The target is a PTS EIIB type-3 domain-containing protein from the Terrabacteria group: MNILLVCAAGLSTSLLVNKMKASLTEEQKGWRIEAHPIAETADFINDFDVILLGPQVGHKLNAVKKDFESYNKPIAVINPVDYGMGRGKEVVEFAAKLYREQ

The starting binder is a nanobody: QVQLVESGGGSVQAGGSLRLSCAASGKGFRVIRFGWFRQAPGKEREGVAALFAEDGQTYYADSVKGRFTVSLDNAKNTVYLQMNSLKPEDTALYYCAAEVLDEGDTDPENSTDYWGQGTQVTVSA

In silico complex, binder last:
């Protein structure tokens, strides 16, 4: 399963990606996790299964859902506490749940 | 290499306030993210607040939002947690955490986590 995080800019999303990668189980070792600027979503969305918005761009959720509705991929905002605290495992589990329930 | 020293814990009645401090000491590092965590007896440690030093962005657990404020004094390399309208359920051992890079390193994969020893906060009814 491939997870795309979209963000404004800065180091904070990269820190979360590091925590997410470090939390992957042996069964998840082939999972791809990348962070890219929200403006580049169209360039990457085809390569990913689940799209997560960082909290700083969370207000754009409805616009992103509308723009990429035809891709039929789950799009959601990362819980701000999980994002701020670097709860990589919890964010991976959130993405997996979104993918299963789609 | 990096040491975190918390202070400001204590006992207070419900509705009261406390201010926690966490001073980061050492050389040749910069802090990317400060975090406050807490652990009550018999419970898992939980995140309370975080501050990203580069852009000043802050994050709070829902249970403390509007009551707690995290702030940074860059000159003192010290992060604070202002706790207002305290409740008995805020009783816990409070930990400071910092995620740091060596000065000049721009790769977040090289970051290292440091933890303080904790300071007790007790809120009586």

The site comprises the target's helical residues Leu11, Ser12, Leu15, Asn18, Lys19, Pro80, Val81, Tyr83, Gly84 and Met85, plus loop residues Pro55, Gln56, Gly86 and Arg87. Numbering is sequential along each chain, not by an antibody scheme.

All structures here are models, and all binding effects are calculated from them rather than measured. Each candidate swaps binder residues in the template, the best design so far, and is compared with it.

## Candidate 1

Asp55 in CDR2 grazes target Gln56. Is swapping Asp55 to Gln predicted to compromise binding?

Yes, predicted binding suffers, so Asp55 stays. Gln only brushes target Leu11, and such faint contacts do not explain the loss.

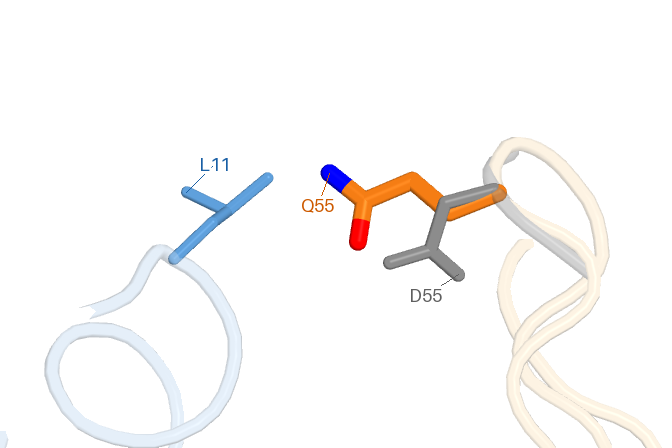
Asp55 to Gln near target Leu11, with the old side chain gray, the new one orange and target residues blue. Dashes in these pictures mark polar contacts in a single prediction; some don't hold up in repeat predictions, and the text doesn't count them.

## Candidate 2

Ala50 in CDR2 rests against target Gly84 and Met85. Predict the consequence of Ala50 to Arg for target engagement.

Probably much weaker engagement. The model finds no reliable pose, likely because a long, charged side chain cannot fit where a methyl group sat.

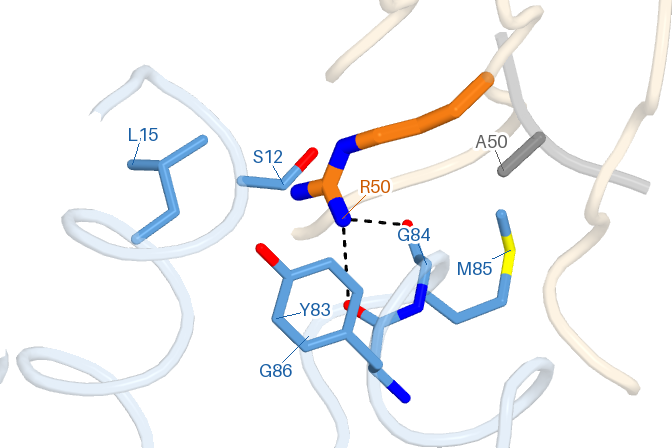
Ala50 to Arg, with target Gly84, Met85 and their neighbours.

## Candidate 3

Tyr59 in CDR2 lies against target Pro55, Pro80, Tyr83 and Gly84 and hydrogen-bonds to Gln56. Does Tyr59 to Lys improve predicted recognition?

No, it worsens sharply, and no convincing complex forms. A flexible, charged chain is presumably a poor substitute for a flat ring on this largely nonpolar patch.

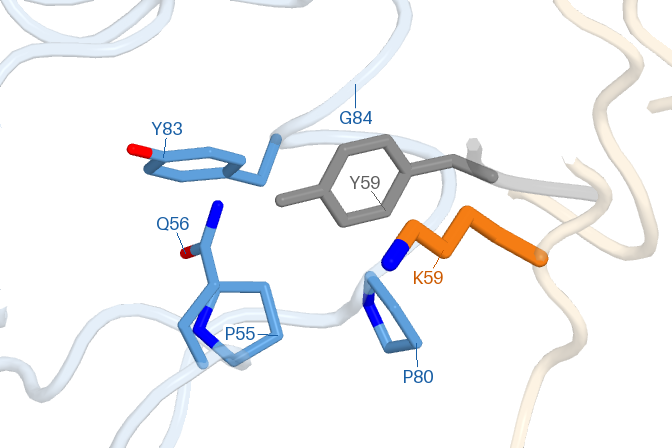
Tyr59 to Lys, with target Pro55, Gln56, Pro80, Tyr83 and Gly84.

## Candidate 4

In CDR3, Glu99 contacts target Leu15 and forms a salt bridge with Lys19, while Ser111 skims Leu15. Up, down or flat: where does predicted binding go with Glu99 to Asn plus Ser111 to Thr?

Up, and this becomes the template. Asn99 only grazes target Met85, but Thr111 hydrogen-bonds to Lys19 through both backbone and side chain. Binder Phe37 gains contact with target Val81, while binder Phe52 leaves Ser12. The new bonds may outweigh the lost salt bridge, though neither swap can be credited alone.

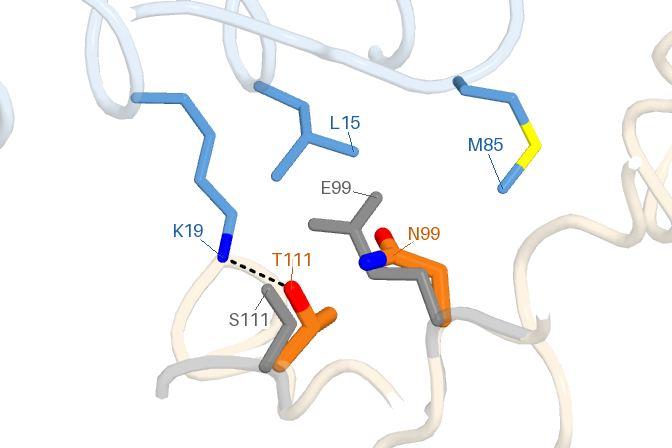
Glu99 to Asn and Ser111 to Thr, with target Leu15, Lys19 and Met85.

## Candidate 5

Arg33 in CDR1 presses on target Leu15 and Met85 and hydrogen-bonds to the Gly84 backbone. Pick the word for predicted binding after Arg33 to Ile: stronger or weaker?

Weaker, by a wide margin. Ile touches all three residues, and binder Phe52 adds contacts with target Ser12 and Gly84. But Ile's side chain cannot hydrogen-bond, which suggests packing alone is insufficient here.

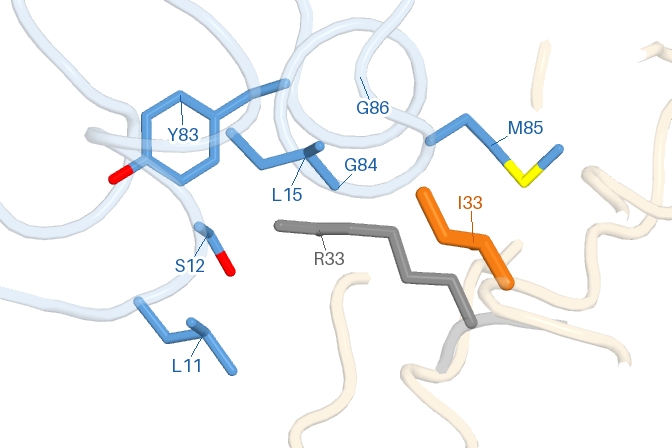
Arg33 to Ile, with target Leu15, Gly84, Met85 and their neighbours.

## Candidate 6

In this template, Tyr59 covers target Pro55, Pro80, Tyr83 and Gly84. What affinity change is expected for Tyr59 to Phe?

None to speak of, so Tyr stays. Phe covers the same residues, implying that the ring matters more than the hydroxyl. Binder Ala50 and Pro108 pick up target Val81 and Leu15, respectively, without evident benefit.

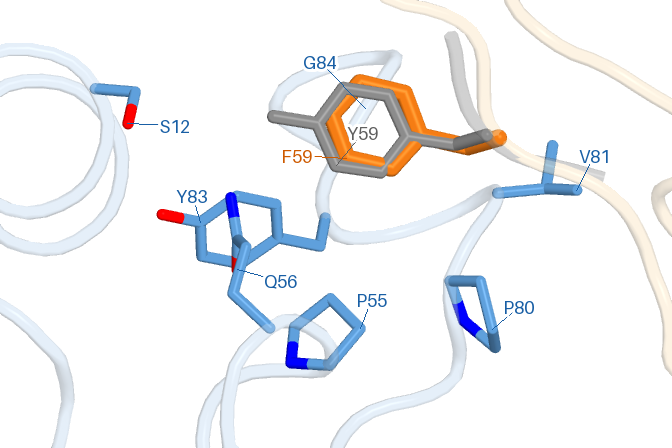
Tyr59 to Phe, with target Pro55, Pro80, Tyr83 and Gly84.

## Candidate 7

In CDR2, Phe52 leans on target Leu11, and Gln57 brushes target Gln56. Tell me if Phe52 to Ile with Gln57 to Asn compromises predicted binding.

No, it is about the same, and the template stands. Ile52 just reaches target Gly84, Asn57 has no lasting contact, and binder Glu109 gains a backbone hydrogen bond to target Lys19. The lost contacts may be minor, or offset by that bond.

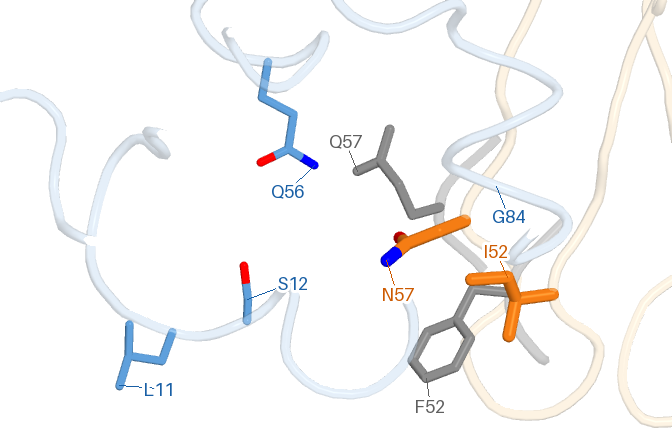
Phe52 to Ile and Gln57 to Asn, with target Leu11, Ser12, Gln56 and Gly84.

## Candidate 8

Gln57 has only that light touch on target Gln56. Predict what Gln57 to Tyr does to engagement.

It probably weakens, so Gln57 remains. The ring finds no steady partner, and the contacts give no clear reason for the decline.

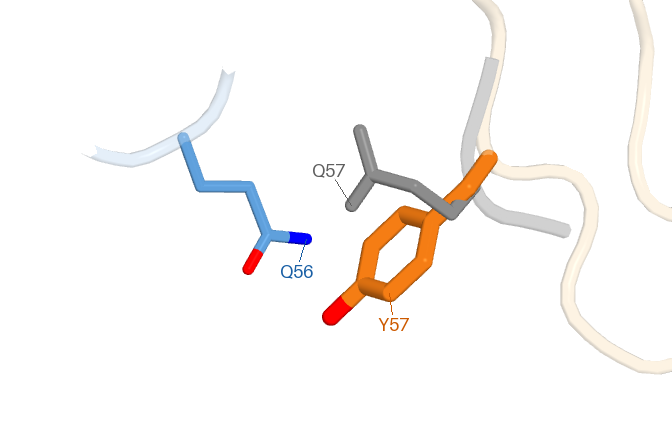
Gln57 to Tyr near target Gln56.

## Candidate 9

Arg33 still meets target Leu15, Met85 and the Gly84 backbone. Does Arg33 to Tyr confer better recognition in the model?

No, modelled recognition is far worse, with no dependable pose. The long, rigid side chain may be unable to fit while aiming its hydroxyl at the target backbone.

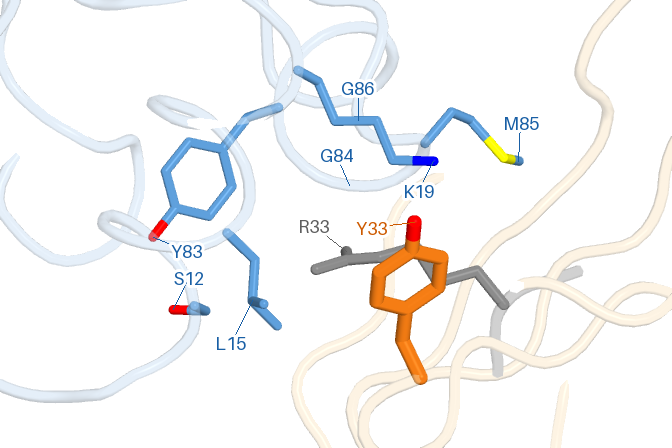
Arg33 to Tyr, with target Leu15, Gly84, Met85 and their neighbours.

## Candidate 10

The same Arg33 bonds to the target's Gly84 backbone between Leu15 and Met85. Up, down or flat: how does Arg33 to His affect computed binding?

Up, so His33 enters the template. It keeps the Leu15 and Met85 contacts and bonds to the Met85 backbone instead. Binder Ala50 and Pro108 gain target Val81 and Leu15, while binder Glu109 loses a hydrogen bond to Asn18. A compact, mostly neutral ring plausibly combines packing and hydrogen bonding without bringing positive charge near target Lys19.

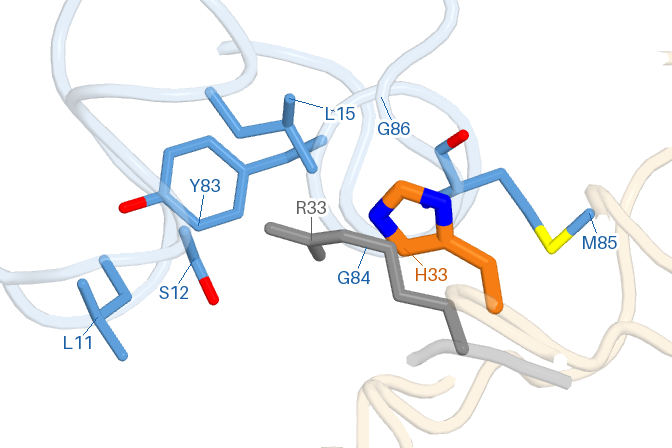
Arg33 to His, with target Leu15, Gly84, Met85 and their neighbours.

## Candidate 11

His33 now touches target Leu15 and Met85, bonding to the latter's backbone, while Asp113 in CDR3 has no stable contact. Is predicted binding stronger or weaker with His33 to Asn and Asp113 to Glu?

Neither; it is about equal, and the template is kept. Asn33 loses Leu15 but bonds to the target's Gly84 and Met85 backbones. Glu113 forms a salt bridge with target Arg87, and binder Asn99 bonds to the Met85 backbone. These polar gains may merely balance the lost packing.

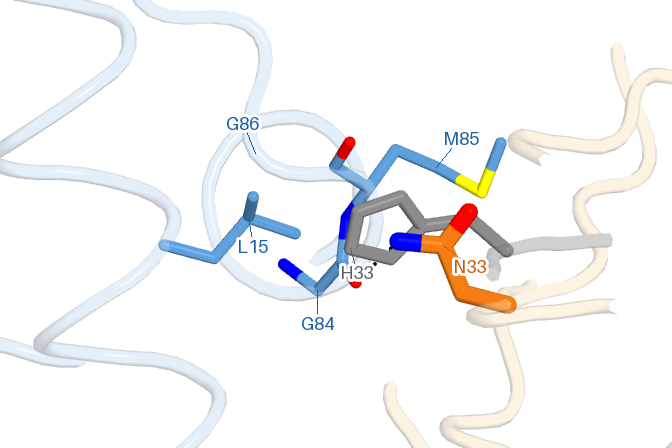
His33 to Asn, with target Leu15, Gly84, Met85 and Gly86.

## Candidate 12

Tyr59 now hydrogen-bonds to target Ser12 while covering Pro55, Pro80, Tyr83 and Gly84. What is the expected affinity change for Tyr59 to Arg?

A large decrease, with no trustworthy pose. Arg has a flat tip, but like Lys it is charged and flexible, which probably suits this patch badly.

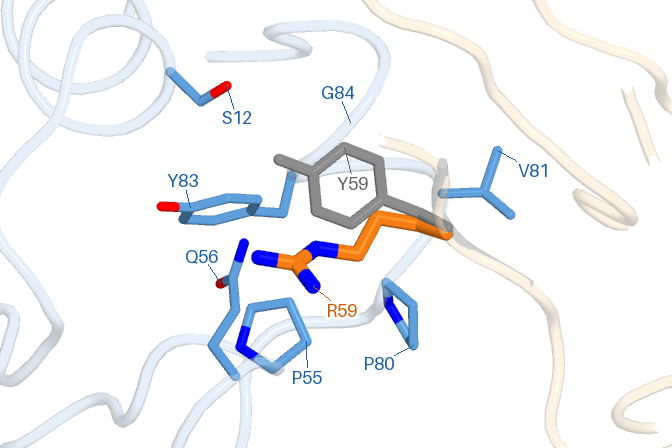
Tyr59 to Arg laid onto the template's pose, with target Ser12, Pro55, Pro80, Tyr83 and Gly84.

## Candidate 13

Asn99 grazes target Met85, and Thr111 both touches and hydrogen-bonds to target Lys19. Are Asn99 to Asp and Thr111 to Ala together predicted to compromise binding?

Yes, the prediction falls, and neither is kept. Asp99 contacts target Leu15 and restores a salt bridge to Lys19, while Ala111 makes a backbone hydrogen bond to Asn18. As in candidate 4, Asn with Thr beats a pair that supplies the salt bridge, but the individual effects remain unseparated.

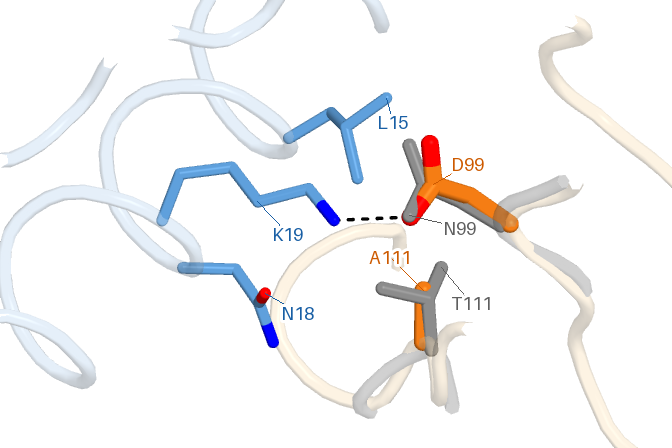
Asn99 to Asp and Thr111 to Ala, with target Leu15, Asn18 and Lys19.

## Candidate 14

Phe34 in CDR1 skims target Met85, while Tyr59 spans target Ser12, Pro55, Pro80, Tyr83 and Gly84. Predict engagement after Phe34 to Leu plus Tyr59 to Leu.

Probably far weaker. Leu34 still skims Met85, but Leu59 keeps only the two prolines. Other contacts shift: binder Ala50 loses target Val81, Phe52 trades Leu11 for Gly84, and Asp113 pairs with Lys19. Losing the ring at 59 is the likelier cause, though this pair cannot prove it.

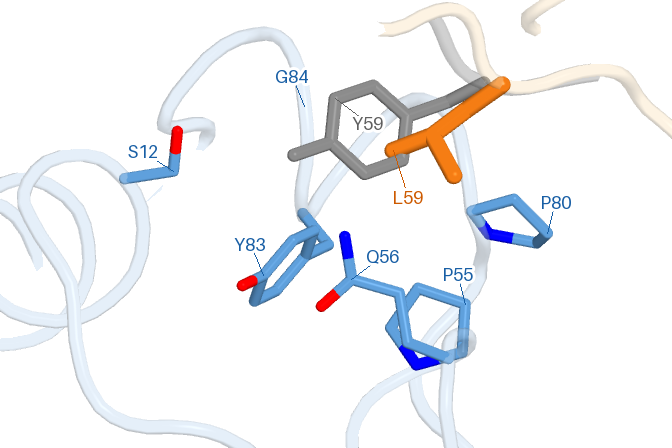
Tyr59 to Leu, with target Ser12, Pro55, Pro80, Tyr83 and Gly84.

## Candidate 15

Pro108 in CDR3 sits against target Leu15. Does Pro108 to Asp improve predicted recognition?

No, it worsens, so Pro108 stays. Asp keeps Leu15 and hydrogen-bonds to target Asn18. Binder Asn99 bonds to target Lys19, and His33 shifts its bond from Met85 to Gly84. A charge beside leucine, or a looser loop, may cost more than the new bonds return.

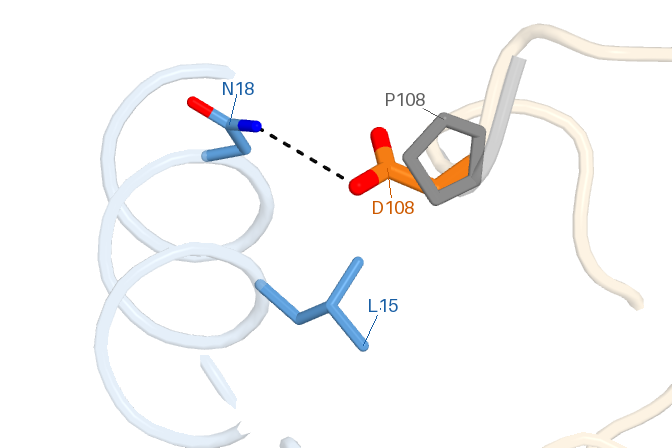
Pro108 to Asp, with target Leu15 and Asn18.

## Candidate 16

Tyr59 retains its bond to target Ser12 and its patch of Pro55, Pro80, Tyr83 and Gly84. Up, down or flat for predicted binding with Tyr59 to Ile?

Steeply down, and the model cannot settle on a pose. Being hydrophobic seems insufficient, since a short, branched side chain lacks the ring's reach and flat face.

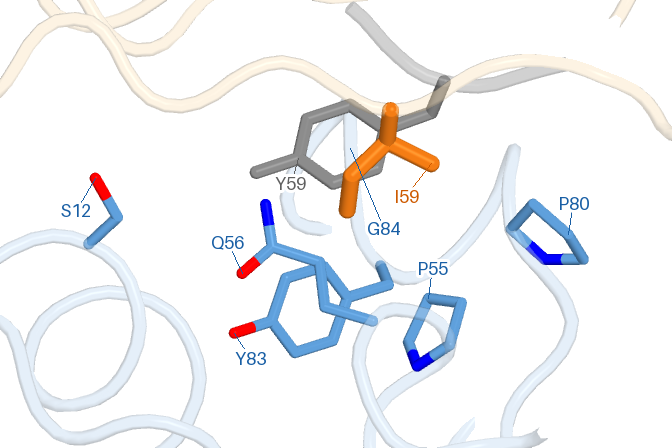
Tyr59 to Ile, with target Ser12, Pro55, Pro80, Tyr83 and Gly84.

## Candidate 17

Glu109 in CDR3 lies against target Asn18 and Ala22. Pick the word for computed binding after Glu109 to Ser: stronger or weaker?

Stronger, and the swap is kept. Ser only brushes target Leu15, Asn18 and Lys19, while binder Asn99 gains a hydrogen bond to the Met85 backbone. A smaller, uncharged residue may let the loop settle better.

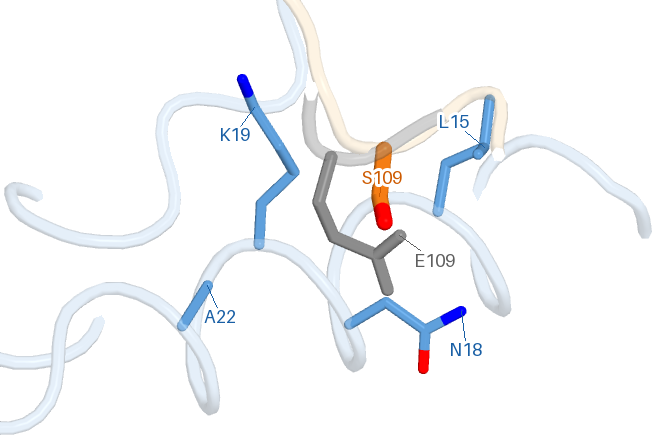
Glu109 to Ser, with target Leu15, Asn18, Lys19 and Ala22.

## What the target wants

The best design overall is candidate 17, carrying Arg33 to His, Glu99 to Asn, Glu109 to Ser and Ser111 to Thr: QVQLVESGGGSVQAGGSLRLSCAASGKGFRVIHFGWFRQAPGKEREGVAALFAEDGQTYYADSVKGRFTVSLDNAKNTVYLQMNSLKPEDTALYYCAANVLDEGDTDPSNTTDYWGQGTQVTVSA

Its modelled interface is confident, and its predicted binding is far better than the starting nanobody's.

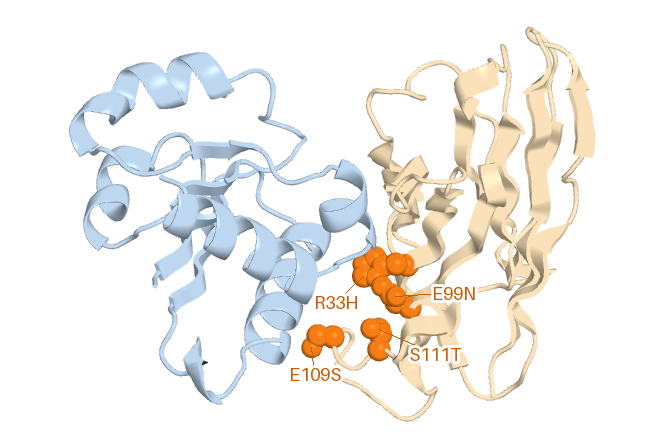
The final complex, with the target pale blue, the binder pale orange and side chains that differ from the start as orange spheres.

The predictions favor an aromatic ring, Tyr or Phe, at binder position 59 to cover target Pro55, Pro80, Tyr83 and Gly84. At 33 they favor a compact hydrogen-bonding residue against the target's Gly84–Met85 backbone, with His the best single swap. Small Ala50 fits against target Val81, Gly84 and Met85, while framework Phe37, never varied, meets Val81, Met85 and Arg87.

In CDR3, they favor uncharged residues: Asn99 bonding to the target's Met85 backbone, Thr111 bonding to Lys19, Pro108 on Leu15 and a small Ser109.

They argue against charged or aliphatic replacements at 59, Ile or Tyr at 33, Arg at 50 and Asp at 108, as well as Gln at 55 and Tyr at 57. Extra hydrogen bonds and salt bridges do not by themselves ensure better predicted binding to this target.